# Fitting a minibinder to a bacterial acetyltransferase

A surface that mixes hydrophobic and charged groups poses a chemical problem: a binder must cover the nonpolar side chains without leaving their polar neighbours stripped of water and unpaired. The [ribosomal protein bS18]-alanine N-acetyltransferase of Oceanospirillum presents such a surface, spread over helix, loop and strand.

Target sequence: MKKIREVGILELDAVMPIERAAHLTPWTRLMFELGLQRGDTLLGVFIQDRLVGYAMLQKIADEWHLHNIAVQDSLQGQGIGAFLLEAVMDQAREQNLALILLEVRESNVSALHLYRKLGFTEDGVRKDYYAVPGEGRENAILMSCDLT

Starting minibinder, 73 residues: RIPSAFLSPAERRARNRQALEEFLGDVRAYLAERGIDAFEPVAAFLESLPLDATFRERVEALERNFPKIFPAD

The predicted pose of the binder on its target:
Amino acid sequence: MKKIREVGILELDAVMPIERAAHLTPWTRLMFELGLQRGDTLLGVFIQDRLVGYAMLQKIADEWHLHNIAVQDSLQGQGIGAFLLEAVMDQAREQNLALILLEVRESNVSALHLYRKLGFTEDGVRKDYYAVPGEGRENAILMSCDLT
Amino acid sequence: RIPSAFLSPAERRARNRQALEEFLGDVRAYLAERGIDAFEPVAAFLESLPLDATFRERVEALERNFPKIFPAD
Repeated sequence: MKKIREVGILELDAVMPIERAAHLTPWTRLMFELGLQRGDTLLGVFIQDRLVGYAMLQKIADEWHLHNIAVQDSLQGQGIGAFLLEAVMDQAREQNLALILLEVRESNVSALHLYRKLGFTEDGVRKDYYAVPGEGRENAILMSCDLT
Repeated sequence: RIPSAFLSPAERRARNRQALEEFLGDVRAYLAERGIDAFEPVAAFLESLPLDATFRERVEALERNFPKIFPAD
């Protein structure tokens, strides 16, 4: 039912509506284009051949840095984020990577809960990392998952 | 085990320098693919940003300061 595969540059038209709906400060198309050009992995989850979520991973040495993860807004709360993140962790282990790292808005309690449940631990805080439109800025929680 | 995100100040500067150099290479490739002869002024601009700028911050700066070359969408 749910399927995982890489998403290419020609499929960004399917990505952008999900991105704009999922994030307070969405990535632009250019951000996805430059990320793909440098070799980042855009891993997608599909239901009946329709893209419903994705994660953007940059490999640096033996680490994957999770820069962006989103699920179609109307389908949030149905375990798709967990399914996608578990697939990310499985693929990272298959590549013998040591670590996955991410940043998350301090206010994003549901994502923090999900990450902790899946084995991520808090490594620190980056102050005023995220813009809050019309309200200033908010902290990022830095988290990692040891894959060894 | 200390994740790479919590490097010493010296290690963080080195990583940030490397990230900038890689980003400059990506921008050079982006411009070359489109036949745009603007790398030198764009590179000078990018080097004027804080060294610890993130990927996102660098792209947003390009979109804001060179919108005809780097359209956001």

However reasonable they look, the structures and binding effects described here are computed, not measured. Each mutant is compared with the baseline, the best design up to that point, and its mutations are carried forward only where stated.

## Helix 3 against the target's helical face

With R56M, predicted affinity falls sharply. In the binder's helix 3, Arg56 lies against target Thr25 and Met31 and hydrogen-bonds to the backbone of Thr25 and Pro26. Methionine keeps only the Met31 contact, and elsewhere binder Asp26 loses a hydrogen bond to target Gln37. A long nonpolar chain apparently cannot replace a guanidinium group that donates hydrogen bonds to the target's loop.

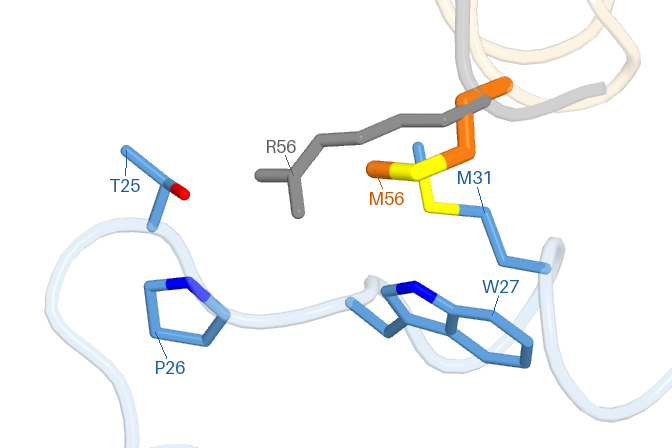
R56M beside target Thr25, Pro26, Trp27 and Met31, with the old side chain in gray, the new one in orange and target residues in blue. Throughout, dashed lines are the polar contacts of just the one model drawn; only those that persist from model to model count as bonds in the text.

The F55H mutant ranks far worse. Binder Phe55, also in helix 3, rests on target Met31, Leu34 and Arg38, whereas the histidine mutant has no reliably modelled placement on the target. A smaller, more polar ring probably suits this largely hydrophobic patch poorly.

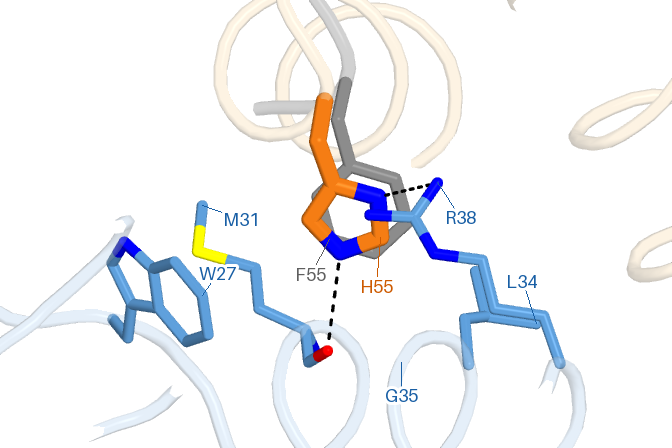
F55H among target Trp27, Met31, Leu34, Gly35 and Arg38.

The combination D52T+E60L is expected to hurt. Binder loop position 52 makes no lasting target contact with either side chain, and Leu60 in helix 3 touches target Met31 as Glu60 does. Elsewhere, binder Asp26 parts from target Arg38, and binder Ala72 from target Thr28. The pair may shift the fit, but neither mutation can be blamed separately.

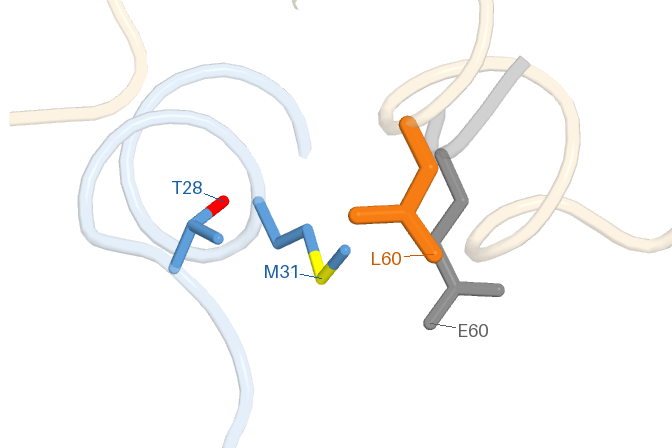
E60L next to target Thr28 and Met31.

## The N-terminal loop and helix 1

Predicted affinity is essentially unchanged by F6N+R15H. In the binder's N-terminal loop, Phe6 lies against target Asp123, while Arg15 in helix 1 grazes target His65. Neither replacement holds a steady contact, which suggests that these interactions contribute little here. The starting design remains the baseline.

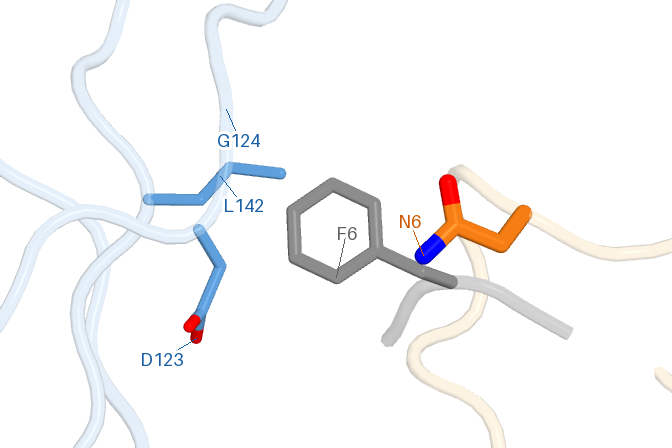
F6N near target Asp123, Gly124 and Leu142.

The modelled interface improves with A19L+E33D, and both helix 1 mutations enter the baseline. Binder Ala19 has no regular partner, but leucine just reaches Ile60 on a target strand. At binder position 33, shortening glutamate to aspartate removes a glancing contact with target Gln37. The new hydrophobic touch is a plausible source of the gain, although the two mutations are not tested apart.

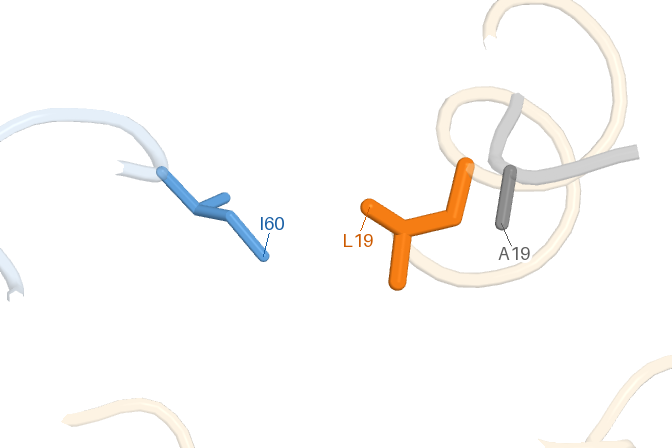
A19L with target Ile60.

## Helix 3 and the chain ends

E60V is expected to give a much weaker binder. Glu60 lies against target Met31, which valine only brushes. Binder Phe55 also loses target Trp27, and binder Thr54 loses target Tyr129. Valine is short, branched close to the backbone and a poor helix former, so it may disturb how helix 3 sits.

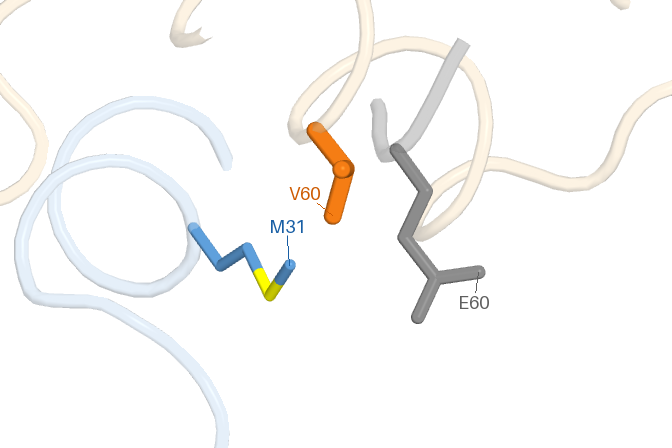
E60V beside target Met31.

Predicted affinity falls with A72E. In the binder's C-terminal loop, Ala72 touches target Thr28 and forms main-chain hydrogen bonds with target Arg29 and Leu30. Glutamate retains none of these, although binder Phe23 gains contact with target Leu34. A long, charged side chain may be awkward where the two backbones approach so closely.

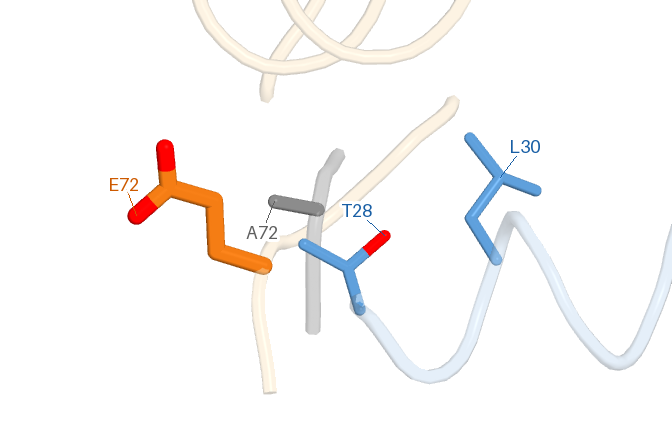
A72E near target Thr28 and Leu30.

At the other end of the chain, R1M ranks worse. Binder Arg1, paired with target Asp146 in the starting design, forms a salt bridge with target Asp62 in the current baseline. Methionine touches target Ala61 and Asp62 but has no charge to offer, which probably accounts for the decline.

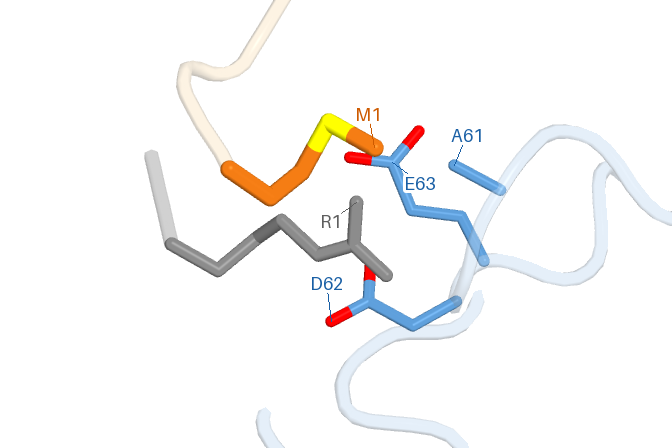
R1M alongside target Ala61, Asp62 and Glu63.

R1Y is also expected to hurt. Tyrosine gives up the salt bridge to target Asp62 and settles against target Leu99. Both neutral replacements find something to touch, yet neither matches arginine, so positive charge appears to matter beside this acidic loop.

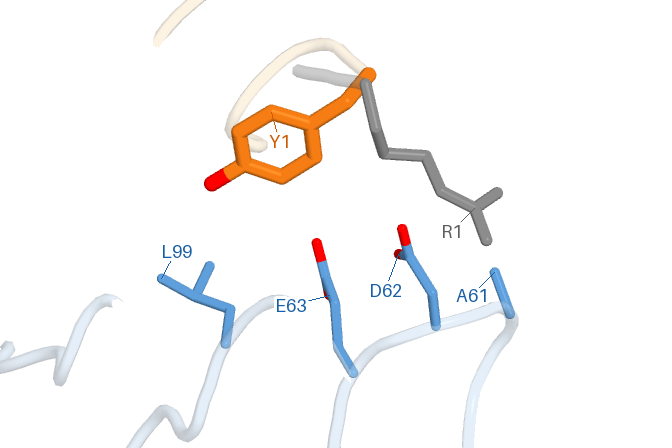
R1Y with target Ala61, Asp62, Glu63 and Leu99.

## Around the target's Thr25–Thr28 loop

On the current baseline, F55H again ranks far worse. Binder Phe55 now contacts target Trp27 as well as Met31, Leu34 and Arg38, and histidine once more leaves the binding geometry uncertain. The same result in two backgrounds supports the inference that this patch favors a nonpolar ring.

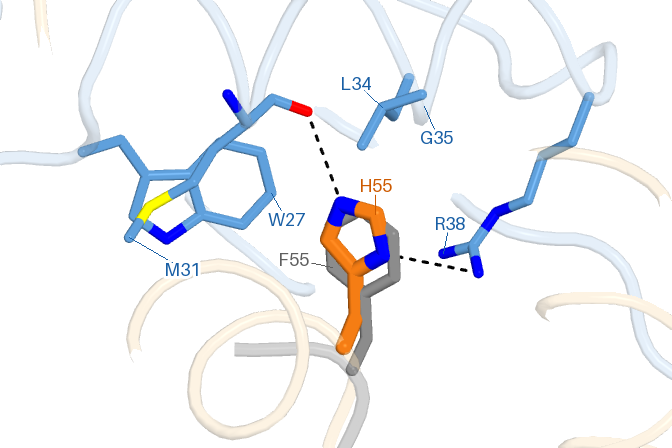
F55H shown with target Trp27, Met31, Leu34, Gly35 and Arg38.

The modelled interface deteriorates with R56E. Glutamate loses arginine's hydrogen bond to the backbone of target Thr25, but keeps the Met31 contact and both touches and hydrogen-bonds to target Trp27. That new bond may offer partial compensation that methionine lacks. Neither replacement, however, can donate a side-chain hydrogen bond to a backbone carbonyl as arginine can.

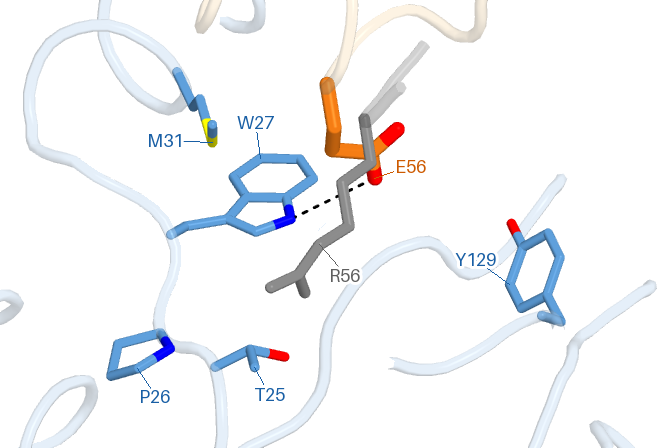
R56E among target Thr25, Pro26, Trp27, Met31 and Tyr129.

E63D causes a large fall in predicted affinity. The binder's Glu63, in helix 3, hydrogen-bonds to target Thr28 and lies against Thr28 and Leu30. Aspartate keeps the bond but no longer reaches Leu30, and binder Arg56, Val59 and Ala72 lose contacts too. The extra methylene of glutamate seems to supply both packing and spacing, so conserving charge is not enough.

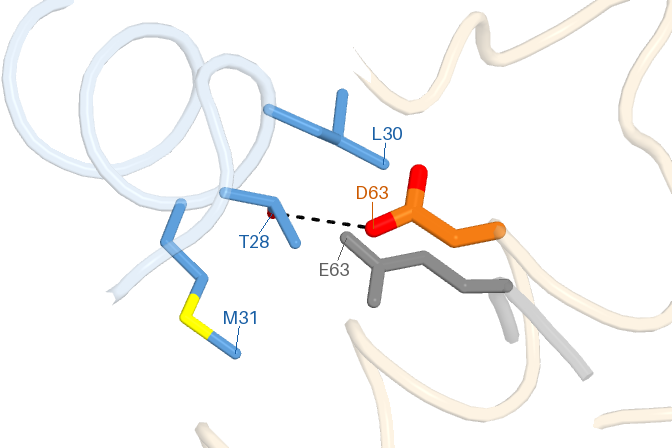
E63D next to target Thr28, Leu30 and Met31.

## From the target's helix to its strands

Predicted affinity rises sharply with D26A, which joins the baseline. In helix 1, binder Asp26 touches target Arg38 and makes a backbone hydrogen bond with target Gln37. Alanine loses that bond but sits against both residues. Along the same helix, binder Phe23 now meets target Leu34, binder Asp33 hydrogen-bonds to target Gln37, and binder Arg34 forms a salt bridge with target Glu33.

An aspartate near an arginine looks attractive, but this one makes no salt bridge in the model. Alanine probably avoids the cost of partly burying a carboxylate and lets helix 1 settle closer, outweighing a lost contact between binder Thr54 and target Tyr129.

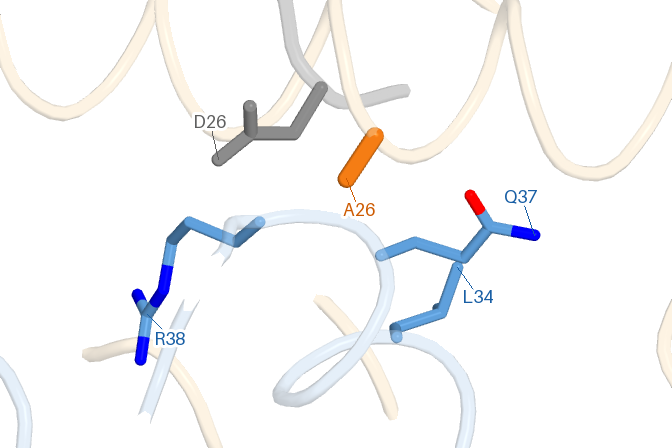
D26A beside target Leu34, Gln37 and Arg38.

The L19W mutant is expected to be a weaker binder. Leu19 by now rests against target Ile60, and tryptophan does the same without finding another partner. Meanwhile binder Arg15 loses its own contact with Ile60, and binder Ala72 its main-chain bond to target Leu30. The bulky indole may crowd a space that leucine already fills.

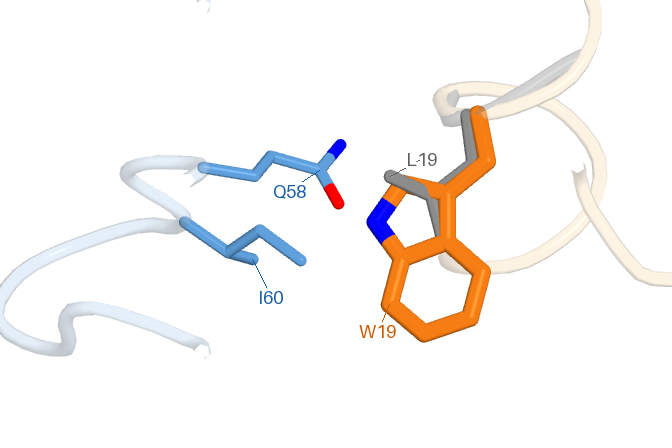
L19W near target Gln58 and Ile60.

A5W ranks better and is carried into the baseline. Ala5, in the binder's N-terminal loop, has no persistent contact. Tryptophan spreads over target strand residues Leu101, Leu102, Glu103, Asp123 and Leu142, and hydrogen-bonds to Asp123. Binder Pro3 also gains target Leu101 and Ser144, and binder Phe6 meets Asp123. Here the indole seems to have unused surface to cover, with its ring suited to the leucines and its NH to the aspartate.

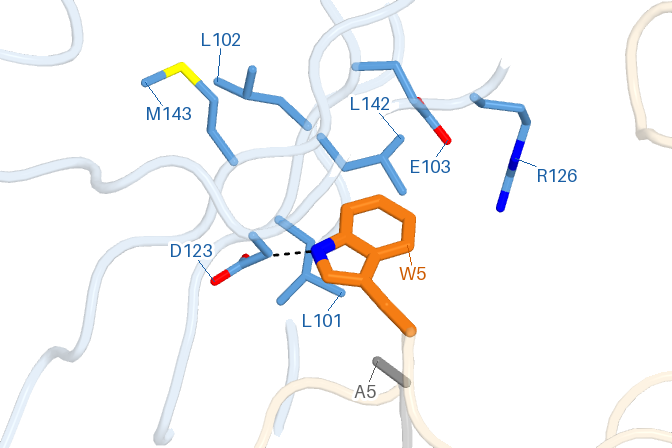
A5W with target Leu101, Leu102, Glu103, Asp123, Arg126, Leu142 and Met143.

## Helix 3 and the C-terminal loop

With F55Q+V59F, the modelled interface deteriorates severely. In the baseline, binder Phe55 covers target Trp27, Met31, Leu34, Gly35 and Arg38, while binder Val59 fits against target Leu30, Met31 and Leu34. The mutant cannot be placed with confidence. Lost hydrophobic surface at position 55, excess bulk at position 59, or both could be responsible.

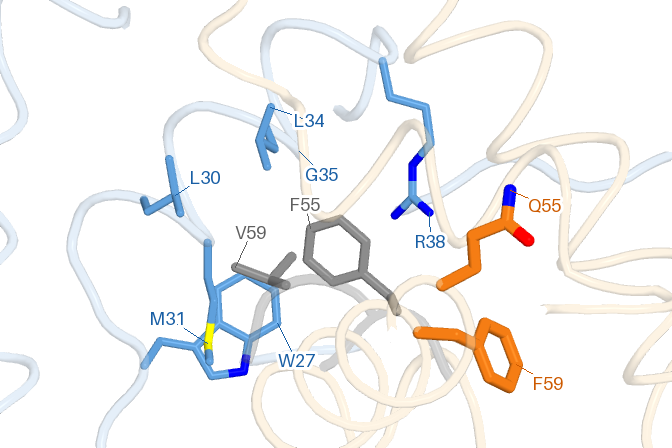
F55Q+V59F laid onto the baseline's pose, with target Trp27, Leu30, Met31, Leu34, Gly35 and Arg38.

E60F ranks far worse. Binder Glu60 contacts target Met31, but the phenylalanine mutant yields no dependable arrangement to compare. Every mutant with a hydrophobic residue here ranks below its baseline, although leucine is tested only in a pair. Glutamate's combination of reach, flexibility and polarity may matter; the contacts alone do not settle why.

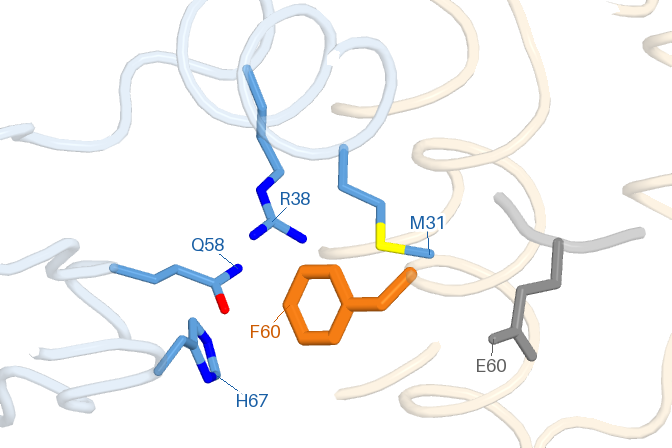
E60F laid onto the baseline's pose, with target Met31, Arg38, Gln58 and His67.

A72V leaves predicted affinity about level and is not retained. Valine only skims target Thr28 and lacks alanine's main-chain bonds to target Arg29 and Leu30. However, binder Val27 gains target Leu34, and binder Tyr30 gains target Glu33, perhaps in compensation. Since valine and glutamate both lose the main-chain bonds, that loss alone is unlikely to explain the penalty for A72E.

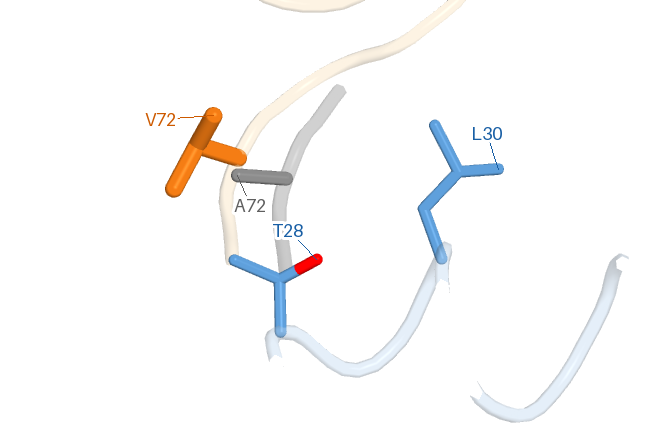
A72V next to target Thr28 and Leu30.

## The whole interface

The best design overall carries A5W+A19L+D26A+E33D. It ranks far better than the start, and its interface is predicted with confidence.

Final sequence: RIPSWFLSPAERRARNRQLLEEFLGAVRAYLADRGIDAFEPVAAFLESLPLDATFRERVEALERNFPKIFPAD

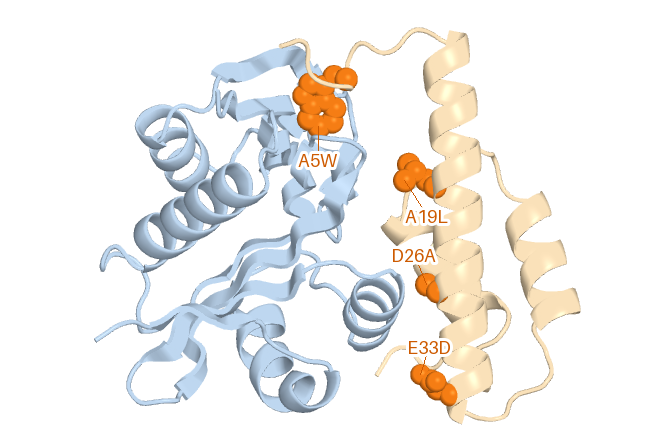
The final complex, with the target in pale blue, the binder in pale orange and the side chains changed by A5W+A19L+D26A+E33D as orange spheres.

The predictions favor a binder whose helix 3 covers target Leu30, Met31 and Leu34, with a nonpolar ring at position 55 and the compact Val59 beside it. Long polar side chains border this core: Arg56 to bond with the backbone of target Thr25, Glu60 to lie against target Met31, and Glu63 to reach both target Thr28 and Leu30.

Beyond the core, they favor a positive charge at binder position 1 near target Asp62, tryptophan at position 5 across the target's strands, and a small, uncharged residue at position 26. Leucine at position 19, facing target Ile60, and aspartate at position 33 are supported as a pair, while position 72 accepts alanine or valine. The changes expected to hurt, and so best avoided, are a polar residue at 55, loss of arginine at 1 or 56, a hydrophobic residue at 60, a shorter acid at 63, a bulky ring at 19, and a carboxylate at 26 or 72.